# Fitting a helical minibinder to a plasmid stabilization protein

A surface that mixes hydrophobic side chains with charged ones poses a double problem: a binder must cover the first while leaving the second with water or a suitable partner. Here that surface is formed largely by the helices of a bacterial plasmid stabilization system protein, or possibly one domain of it. The binder is a 64-residue minibinder with three helices. All structures and binding effects below come from computation, not experiment.

Target sequence: MYKLDISKKAFDFIKNLQAKQFKQVQIAILELLKNPTPHDSKALVNYPNLFRKDIGEYRVVYRYDTEVVYIMLVDKRNDDEIYKQLKRLS

Starting binder: QKAADKEAQVIVFEYIAGGGTKKKKKYFSKKEIEELVDAASTDEEKYDELADRLYNKIKADFNQ

In silico complex, binder last:
């Protein structure tokens, strides 16, 4: 099982979610500690070491090594700053 | 009431995460974290119970 590292920006975002959405996102992040490569995760274009997992309305961007999953950003899909940045790089 | 449950889960999640703070005290054993993670996908009631138990272990240090 992997250890968890979460960025301050990502943690601040999820703790501001309502209780139901916080729990959904938290559970999805914890599941990555068992398997950081679930079937619904995708590598980012132009950032092959970064992965994206969608949980309901939310998107988690993360990386991992042999011991740790690093949660780098969590954002709402409709207002996705990361998606806009990926679109500009494509 | 749901805000209280969320607050407990936020604190537990922060202590599971290794970012920003290293803890000398062992609040959570490896087994306890594994049980929580296993429950996350299979048994919502058990997940809630485990999260509350883990929060209670931290609570004395937070004085909250």
């Amino acid at each position: 099982m992997y250890k968890l590292d979460i960025s301050k920006k990502a943690f601040d975002f999820i703790k501001n979610l309502q209780a139901k959405q916080f729990k959904q996102v938290q559970i999805a992040i914890l599941e990555l500690l068992k398997n950081p490569t679930p079937h619904d995760s995708k590598a980012l274009v132009n950032y092959p070491n970064l992965f994206r997992k969608d949980i309901g309305e939310y998107r988690v961007v993360y990386r991992y090594d042999t011991e740790v999953v690093y949660i780098m950003l969590v954002d709402k899909r409709n207002d996705d700053e990361i998606y806009k940045q990926l679109k500009r790089l494509s | 009431q749901k805000a209280a449950d969320k607050e407990a889960q936020v604190i537990v999640f922060e202590y599971i995460a290794g970012g920003g703070t290293k803890k000398k005290k062992k609040y959570f054993s490896k087994k306890e974290i594994e049980e929580l993670v296993d429950a996350a996908s299979t048994d919502e009631e058990k997940y809630d119970e485990l999260a509350d138990r883990l929060y209670n272990k931290i609570k004395a240090d937070f004085n909250q």

In the starting model, the binder's first helix lies against target Leu4, Ile6, Phe11 and Phe22. Its second reaches target Met1, Ile27, Leu30 and Lys34, and its third meets target Lys23 and Gln26. Each step mutates the running best, initially this starting binder, and is compared with it. Mutations always refer to the binder, and they are carried forward only where stated.

## Where the three helices meet the target

Step 1, p.Phe13Leu + p.Ala40Asp, is predicted to bind far worse. Binder Phe13, in the first helix, fills a hydrophobic patch including target Ile6, Phe11 and Ile14, while binder Ala40, in the second, touches target Ile27. The variant has no reliable pose. Either the smaller leucine or a charge beside nonpolar Ile27 could be responsible.

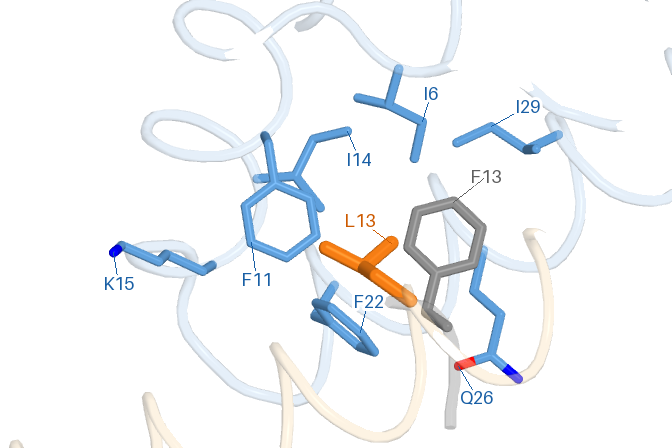
The p.Phe13Leu site near target Ile6, Phe11 and Ile14, with the old side chain gray, the new one orange and target residues blue. Only one of the repeated predictions is pictured each time, with dashes for its possible hydrogen bonds; the text counts only contacts that most of the models share.

Step 2, p.Ala40Trp + p.Ser41Asn, ranks worse, again without a dependable placement. The original small residues sit against target Ile27 and Glu31, respectively. Tryptophan is hydrophobic but may be too bulky for this space, although asparagine could also contribute.

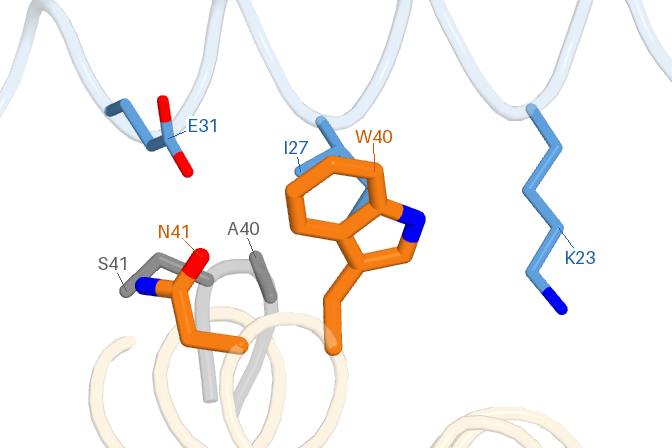
The p.Ala40Trp + p.Ser41Asn pair with target Lys23, Ile27 and Glu31.

In step 3, p.Ala40Tyr + p.Glu44Gln also ranks worse. The binder adopts a different pose, in which neither new residue keeps a steady contact. Alanine's packing on target Ile27 is gone, as is the salt bridge from binder Glu44, in the third helix, to target Lys23, which neutral glutamine cannot form.

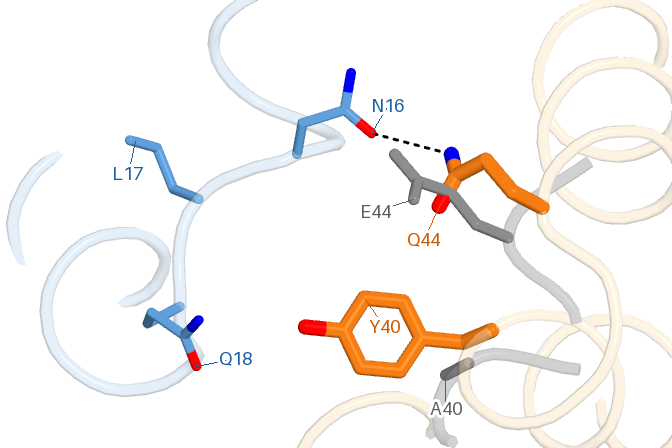
The p.Ala40Tyr + p.Glu44Gln pair near target Asn16, Leu17 and Gln18, with the old binder superimposed on the new pose.

Step 4, p.Ala17Gln + p.Tyr47Asn, is predicted to bind much worse and yields no trustworthy pose. Binder Ala17, in the first helix, rests on target Leu4. Binder Tyr47, in the third, lies across target Lys23, Ile27 and Leu30 and hydrogen-bonds to Gln26. Both mutations put amides against largely nonpolar surfaces, and asparagine probably lacks tyrosine's reach.

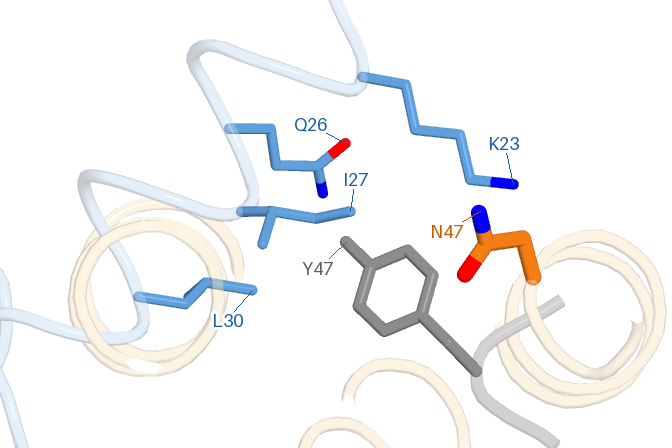
The p.Tyr47Asn variant overlaid on the earlier pose, with target Lys23, Gln26, Ile27 and Leu30.

## The first helix and its neighbors

Step 5, p.Phe13Leu + p.Gly19Gln, ranks better and becomes the running best. Leucine covers less of the patch than phenylalanine, packing on target Ile6, Phe11 and Phe22. In the adjoining loop, glycine only grazes target Leu4 and Asp5, and glutamine makes no lasting contact, so the contacts do not explain the gain. Leucine is evidently acceptable here, which points toward the aspartate as the trouble in step 1.

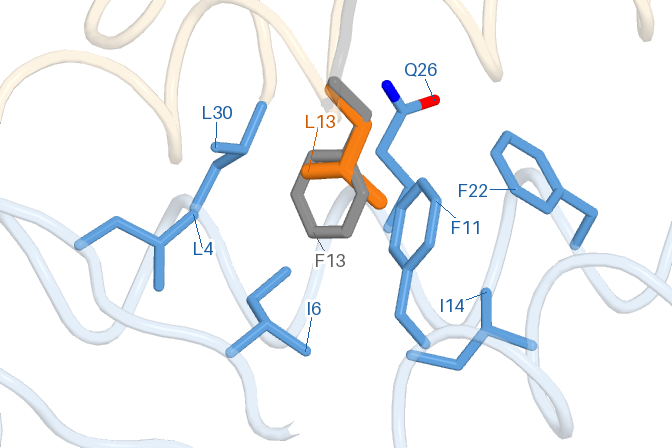
The p.Phe13Leu site among target Ile6, Phe11 and Phe22.

With p.Leu13Thr + p.Glu44Ile, step 6 ranks far worse, and the binder cannot be placed reliably. Threonine is shorter and more polar than the leucine that meets target Ile6 and Phe11, and it favors helices less. Isoleucine removes the charge paired with target Lys23.

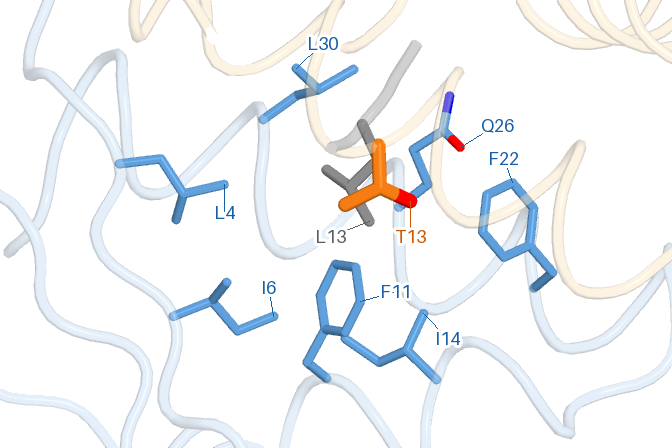
The p.Leu13Thr site with target Ile6, Phe11 and Phe22.

Step 7, p.Gln9Leu + p.Ile16Leu, is predicted to bind better, and both first-helix mutations are kept. Where glutamine touches only target Phe22, binder Leu9 also packs on Lys23, and its backbone hydrogen-bonds to target Gln26. Binder Leu16 retains isoleucine's contact with target Leu30 but not with Leu4. Better nonpolar packing and leucine's preference for helices may both help.

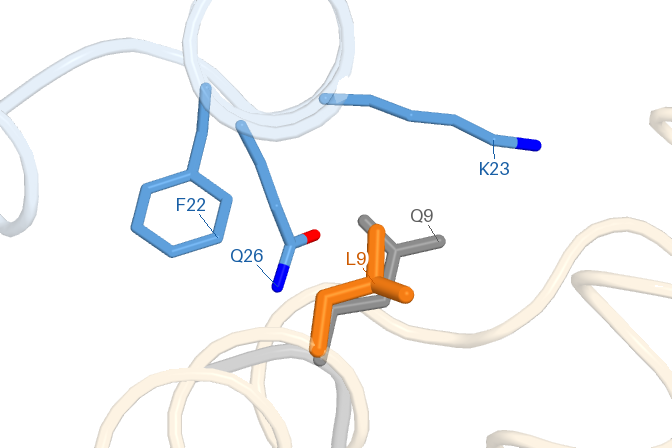
The p.Gln9Leu site beside target Phe22, Lys23 and Gln26.

Step 8, p.Glu14Lys + p.Tyr47Ile, ranks much worse, with no convincing pose. Binder Glu14 lies on target Phe11, and lysine there may be repelled by nearby target Lys15. Isoleucine lacks both the ring that meets target Leu30 and the hydroxyl suited to bonding with Gln26.

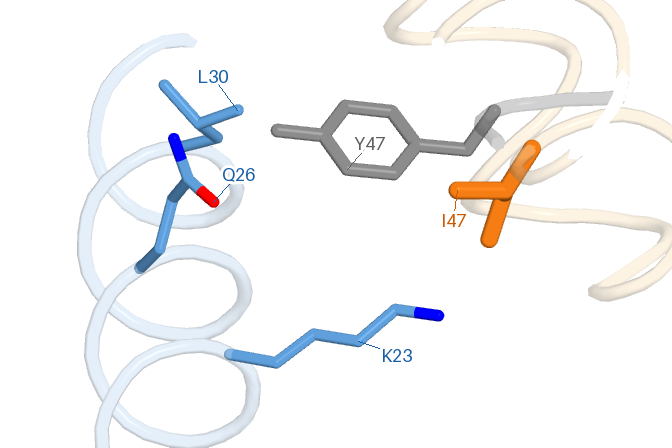
The p.Tyr47Ile variant placed on the earlier pose, beside target Lys23, Gln26 and Leu30.

In step 9, p.Leu9Gln + p.Ala17Pro is predicted to bind far worse, and the pose becomes uncertain. Glutamine replaces the leucine against target Phe22 and Lys23, but earlier designs hold a pose with it. Proline is therefore the likelier cause: lacking a backbone NH, it may distort the helix where binder Ala17 meets target Leu4 and Ile6.

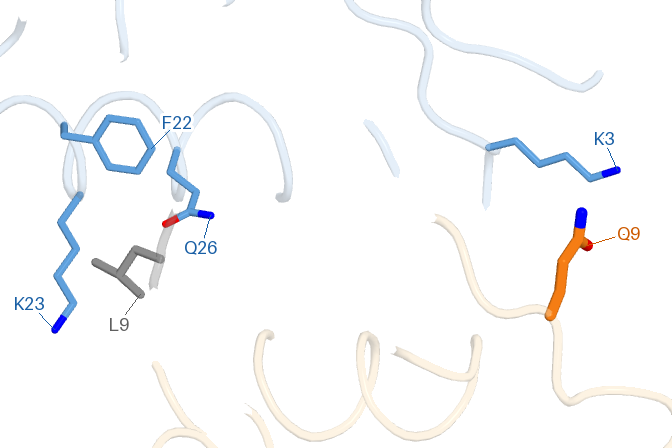
The p.Leu9Gln variant superimposed on the earlier pose, near target Phe22, Lys23 and Gln26.

## The second and third helices

Step 10, p.Glu34Asp + p.Asp48Glu, ranks worse despite conserving both charges. Binder residue 34, in the second helix, still touches target Met1, and binder residue 48, in the third, still forms a salt bridge with target Lys23. These unchanged contacts leave the decline unexplained.

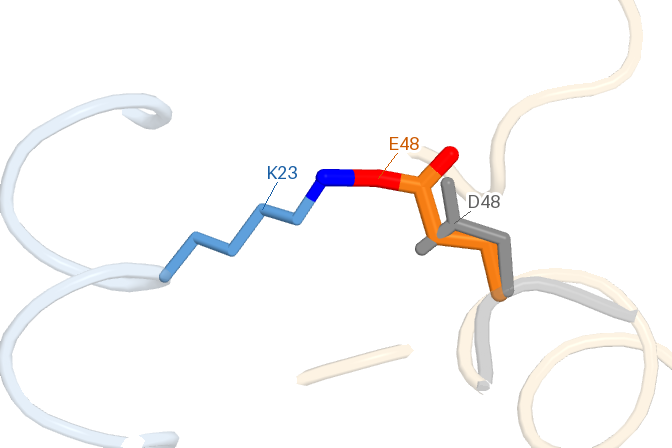
The p.Asp48Glu site with target Lys23.

Step 11, p.Val37Phe + p.Tyr47Phe, ranks far worse. Binder Phe37 meets the same target residues as valine, namely Met1, Leu30, Leu33 and Lys34, while binder Glu34 loses Met1, perhaps through crowding. Binder Phe47 keeps target Leu30 and adds Lys23 and Ile27, but loses the hydrogen bond to Gln26. Extra contacts need not mean a better fit.

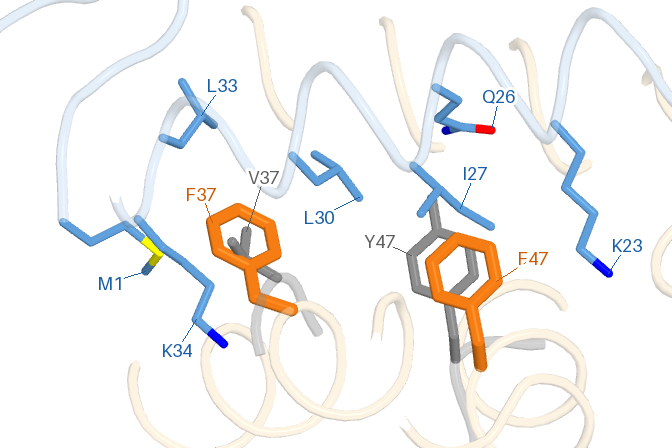
The p.Val37Phe + p.Tyr47Phe pair with target Met1, Gln26, Leu30 and Lys34.

## Along the first helix and into its loop

Step 12, p.Leu9Pro + p.Ala17Gly, is predicted to bind much worse and has no reliable placement. Proline replaces the leucine on target Phe22 and Lys23, and glycine removes the methyl group facing target Leu4 and Ile6. Both residues tend to destabilize helices, so the binder's own shape may suffer.

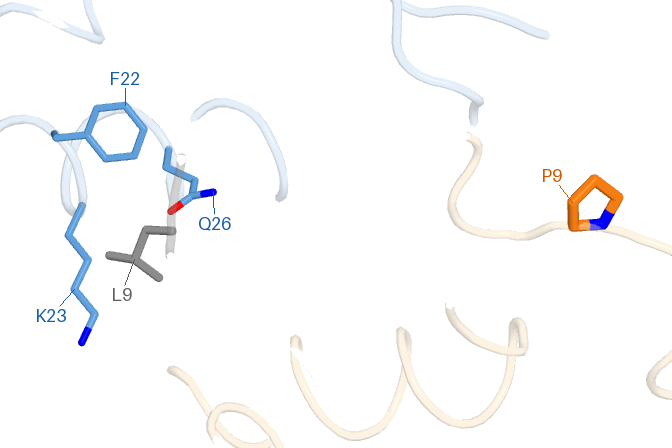
The p.Leu9Pro variant overlaid on the earlier pose, with target Phe22, Lys23 and Gln26.

Step 13, p.Gly20Leu + p.Phe62Glu, ranks better and is carried forward. Neither position, one in the loop and one late in the third helix, contacts the target steadily before or after. Elsewhere, binder Glu14 gains a salt bridge to target Lys15, while binder Gln19 packs on target Phe11 and hydrogen-bonds to the backbone of Ile6. The benefit appears indirect, perhaps because replacing glycine restricts the loop, but neither mutation is tested alone.

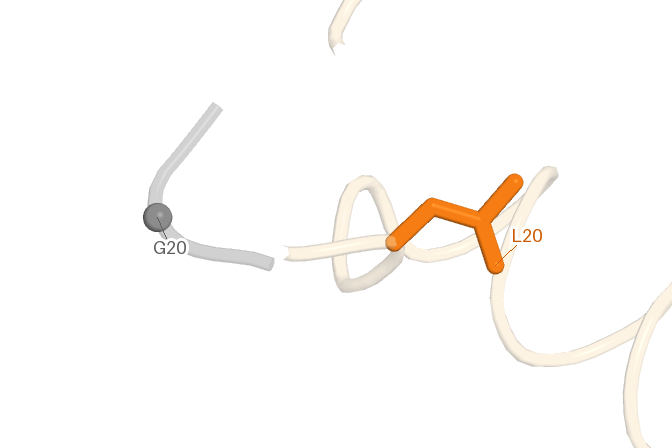
The p.Gly20Leu site, with the old binder laid over the new pose and no target residue near enough to show.

In step 14, p.Val10Leu + p.Glu14Val ranks worse. Leucine adds target Phe11 to the original valine's contacts with Lys15 and Phe22. Binder Val14 still touches target Phe11 but cannot form the salt bridge to Lys15. Binder Leu13, Leu16 and Ala17 also lose packing while Leu20 gains some, suggesting that the helix shifts.

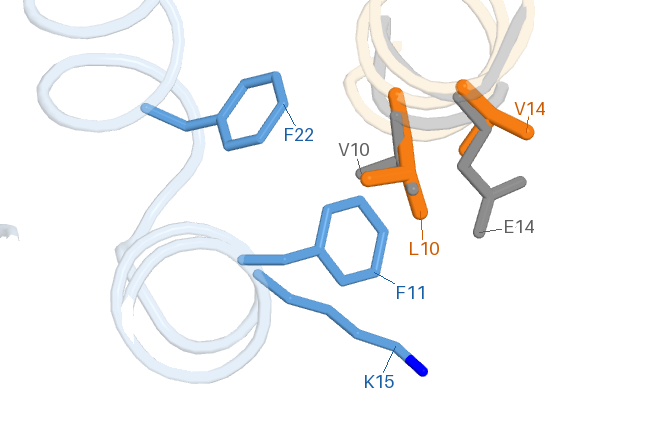
The p.Val10Leu + p.Glu14Val pair against target Phe11, Lys15 and Phe22.

## Across the hydrophobic patch and its polar rim

Step 15, p.Leu13Trp + p.Ser41Tyr, is predicted to bind far worse. Tryptophan reaches target Leu4, Phe22 and Ile29 but gives up Ile6, and binder Ala17 and Gln19 lose their contacts with that strand. Tyrosine still touches target Glu31 but lacks serine's hydrogen bond to target Lys34. Either large ring may prevent close seating.

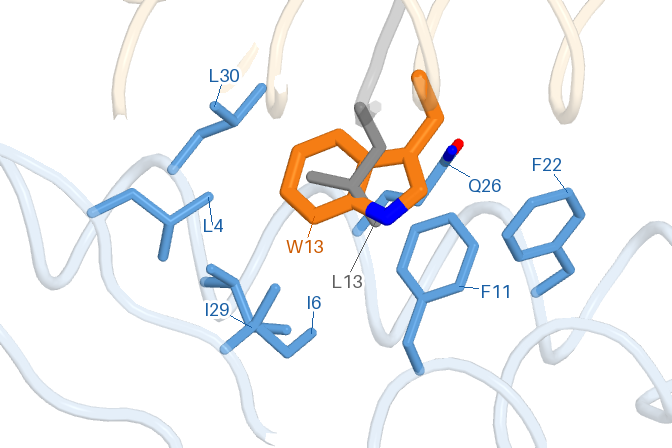
The p.Leu13Trp site among target Leu4, Ile6, Phe11, Phe22 and Ile29.

Step 16, p.Glu34Tyr + p.Glu44Tyr, also ranks far worse. Binder Tyr34 preserves the contact with target Met1, but binder Tyr44 loses both the packing and the salt bridge with target Lys23. The first helix also sheds contacts with target Ile6 and Lys15. Every replacement of binder Glu44 has accompanied a decline, suggesting that its charge matters.

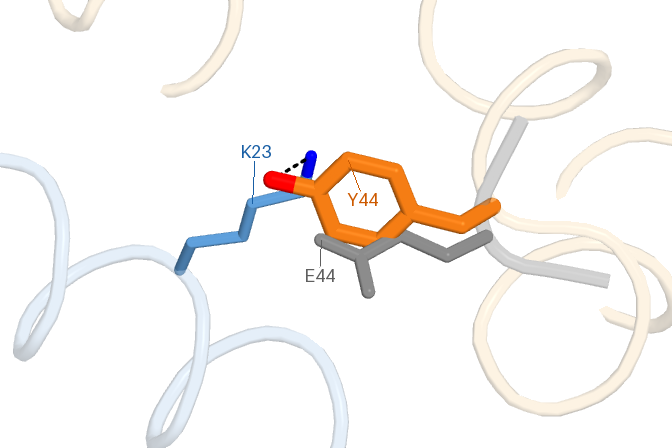
The p.Glu44Tyr site beside target Lys23.

With p.Leu13Asn + p.Ala17Met, step 17 is predicted to bind much worse. Asparagine gains a hydrogen bond to target Gln26 and touches Phe22, but abandons Ile6 and Phe11. Methionine keeps target Leu4 and trades Ile6 for Phe11. Binder Leu9 and Gln19 lose their hydrogen bonds, so the new one probably repays little of the cost.

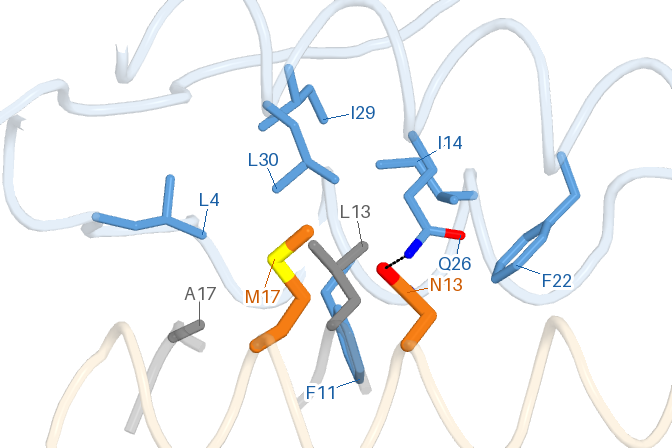
The p.Leu13Asn + p.Ala17Met pair with target Leu4, Phe11, Phe22 and Gln26.

Step 18, p.Leu9Met + p.Tyr47Phe, ranks worse. Methionine retains the packing on target Phe22 and the backbone bond to Gln26 but loses Lys23. Phenylalanine stays on target Leu30 without bonding to Gln26, and the contacts gained in step 13 partly disappear. Together with step 11, this suggests that tyrosine's hydroxyl is useful.

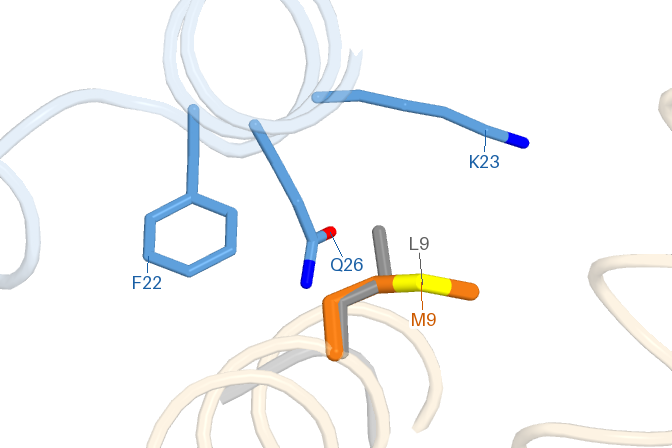
The p.Leu9Met site with target Phe22, Lys23 and Gln26.

Step 19, p.Leu16Met + p.Ser41Tyr, ranks far worse. Methionine, like leucine, touches target Leu30, whereas tyrosine again keeps target Glu31 and loses the hydrogen bond to Lys34. Binder Glu14 loses its salt bridge, and binder Gln19 lets go of target Ile6 and Phe11. The echo of step 15 casts suspicion on tyrosine without isolating it.

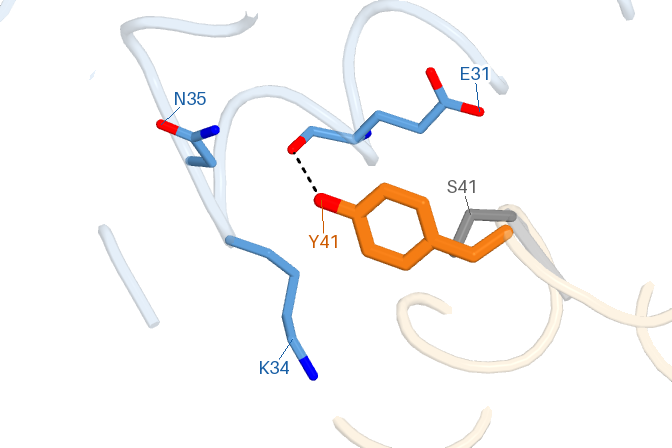
The p.Ser41Tyr site near target Glu31, Lys34 and Asn35.

## The whole interface

The best design overall comes from step 13 and carries p.Gln9Leu + p.Phe13Leu + p.Ile16Leu + p.Gly19Gln + p.Gly20Leu + p.Phe62Glu. It is predicted to bind far better than the starting binder, and its interface is modelled with confidence.

Final binder: QKAADKEALVIVLEYLAGQLTKKKKKYFSKKEIEELVDAASTDEEKYDELADRLYNKIKADENQ

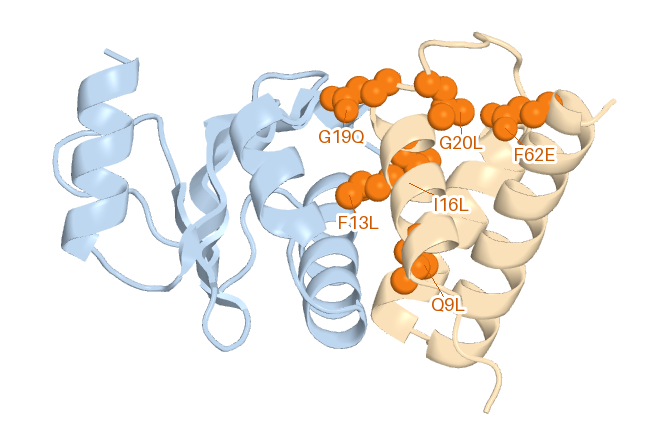
The final complex, with the target pale blue, the binder pale orange and side chains that differ from the start as orange spheres.

Because mutations come in pairs, preferences at single positions remain inferences. The predictions favor medium-sized aliphatic side chains along the first helix: binder Leu9 and Val10 on target Phe22, Leu13 on target Ile6 and Phe11, and Leu16 on target Leu30. Binder Val37 also covers target Leu30 and Leu33. Small residues suit the close approaches, with binder Ala17 against target Leu4 and Ile6, Ala40 against target Ile27, and Ser41 beside target Glu31 and Lys34.

Around this packing, the models favor acidic partners for the target's lysines: binder Glu14 for Lys15, Asp38 for Lys34, and Glu44 and Asp48 for Lys23. Binder Tyr47 supplies a ring for target Leu30 and a hydrogen bond for Gln26. Binder Gln19 bonds to the target backbone at Ile6, and binder Lys6, never varied, does so at Lys15 and Leu17.

The predictions argue against large rings at binder positions 37, 40 and 41, tryptophan or small polar residues at 13, and proline or glycine on the first helix's binding face. They also disfavor giving up the charges of binder Glu14 and Glu44 or the hydroxyl of binder Tyr47.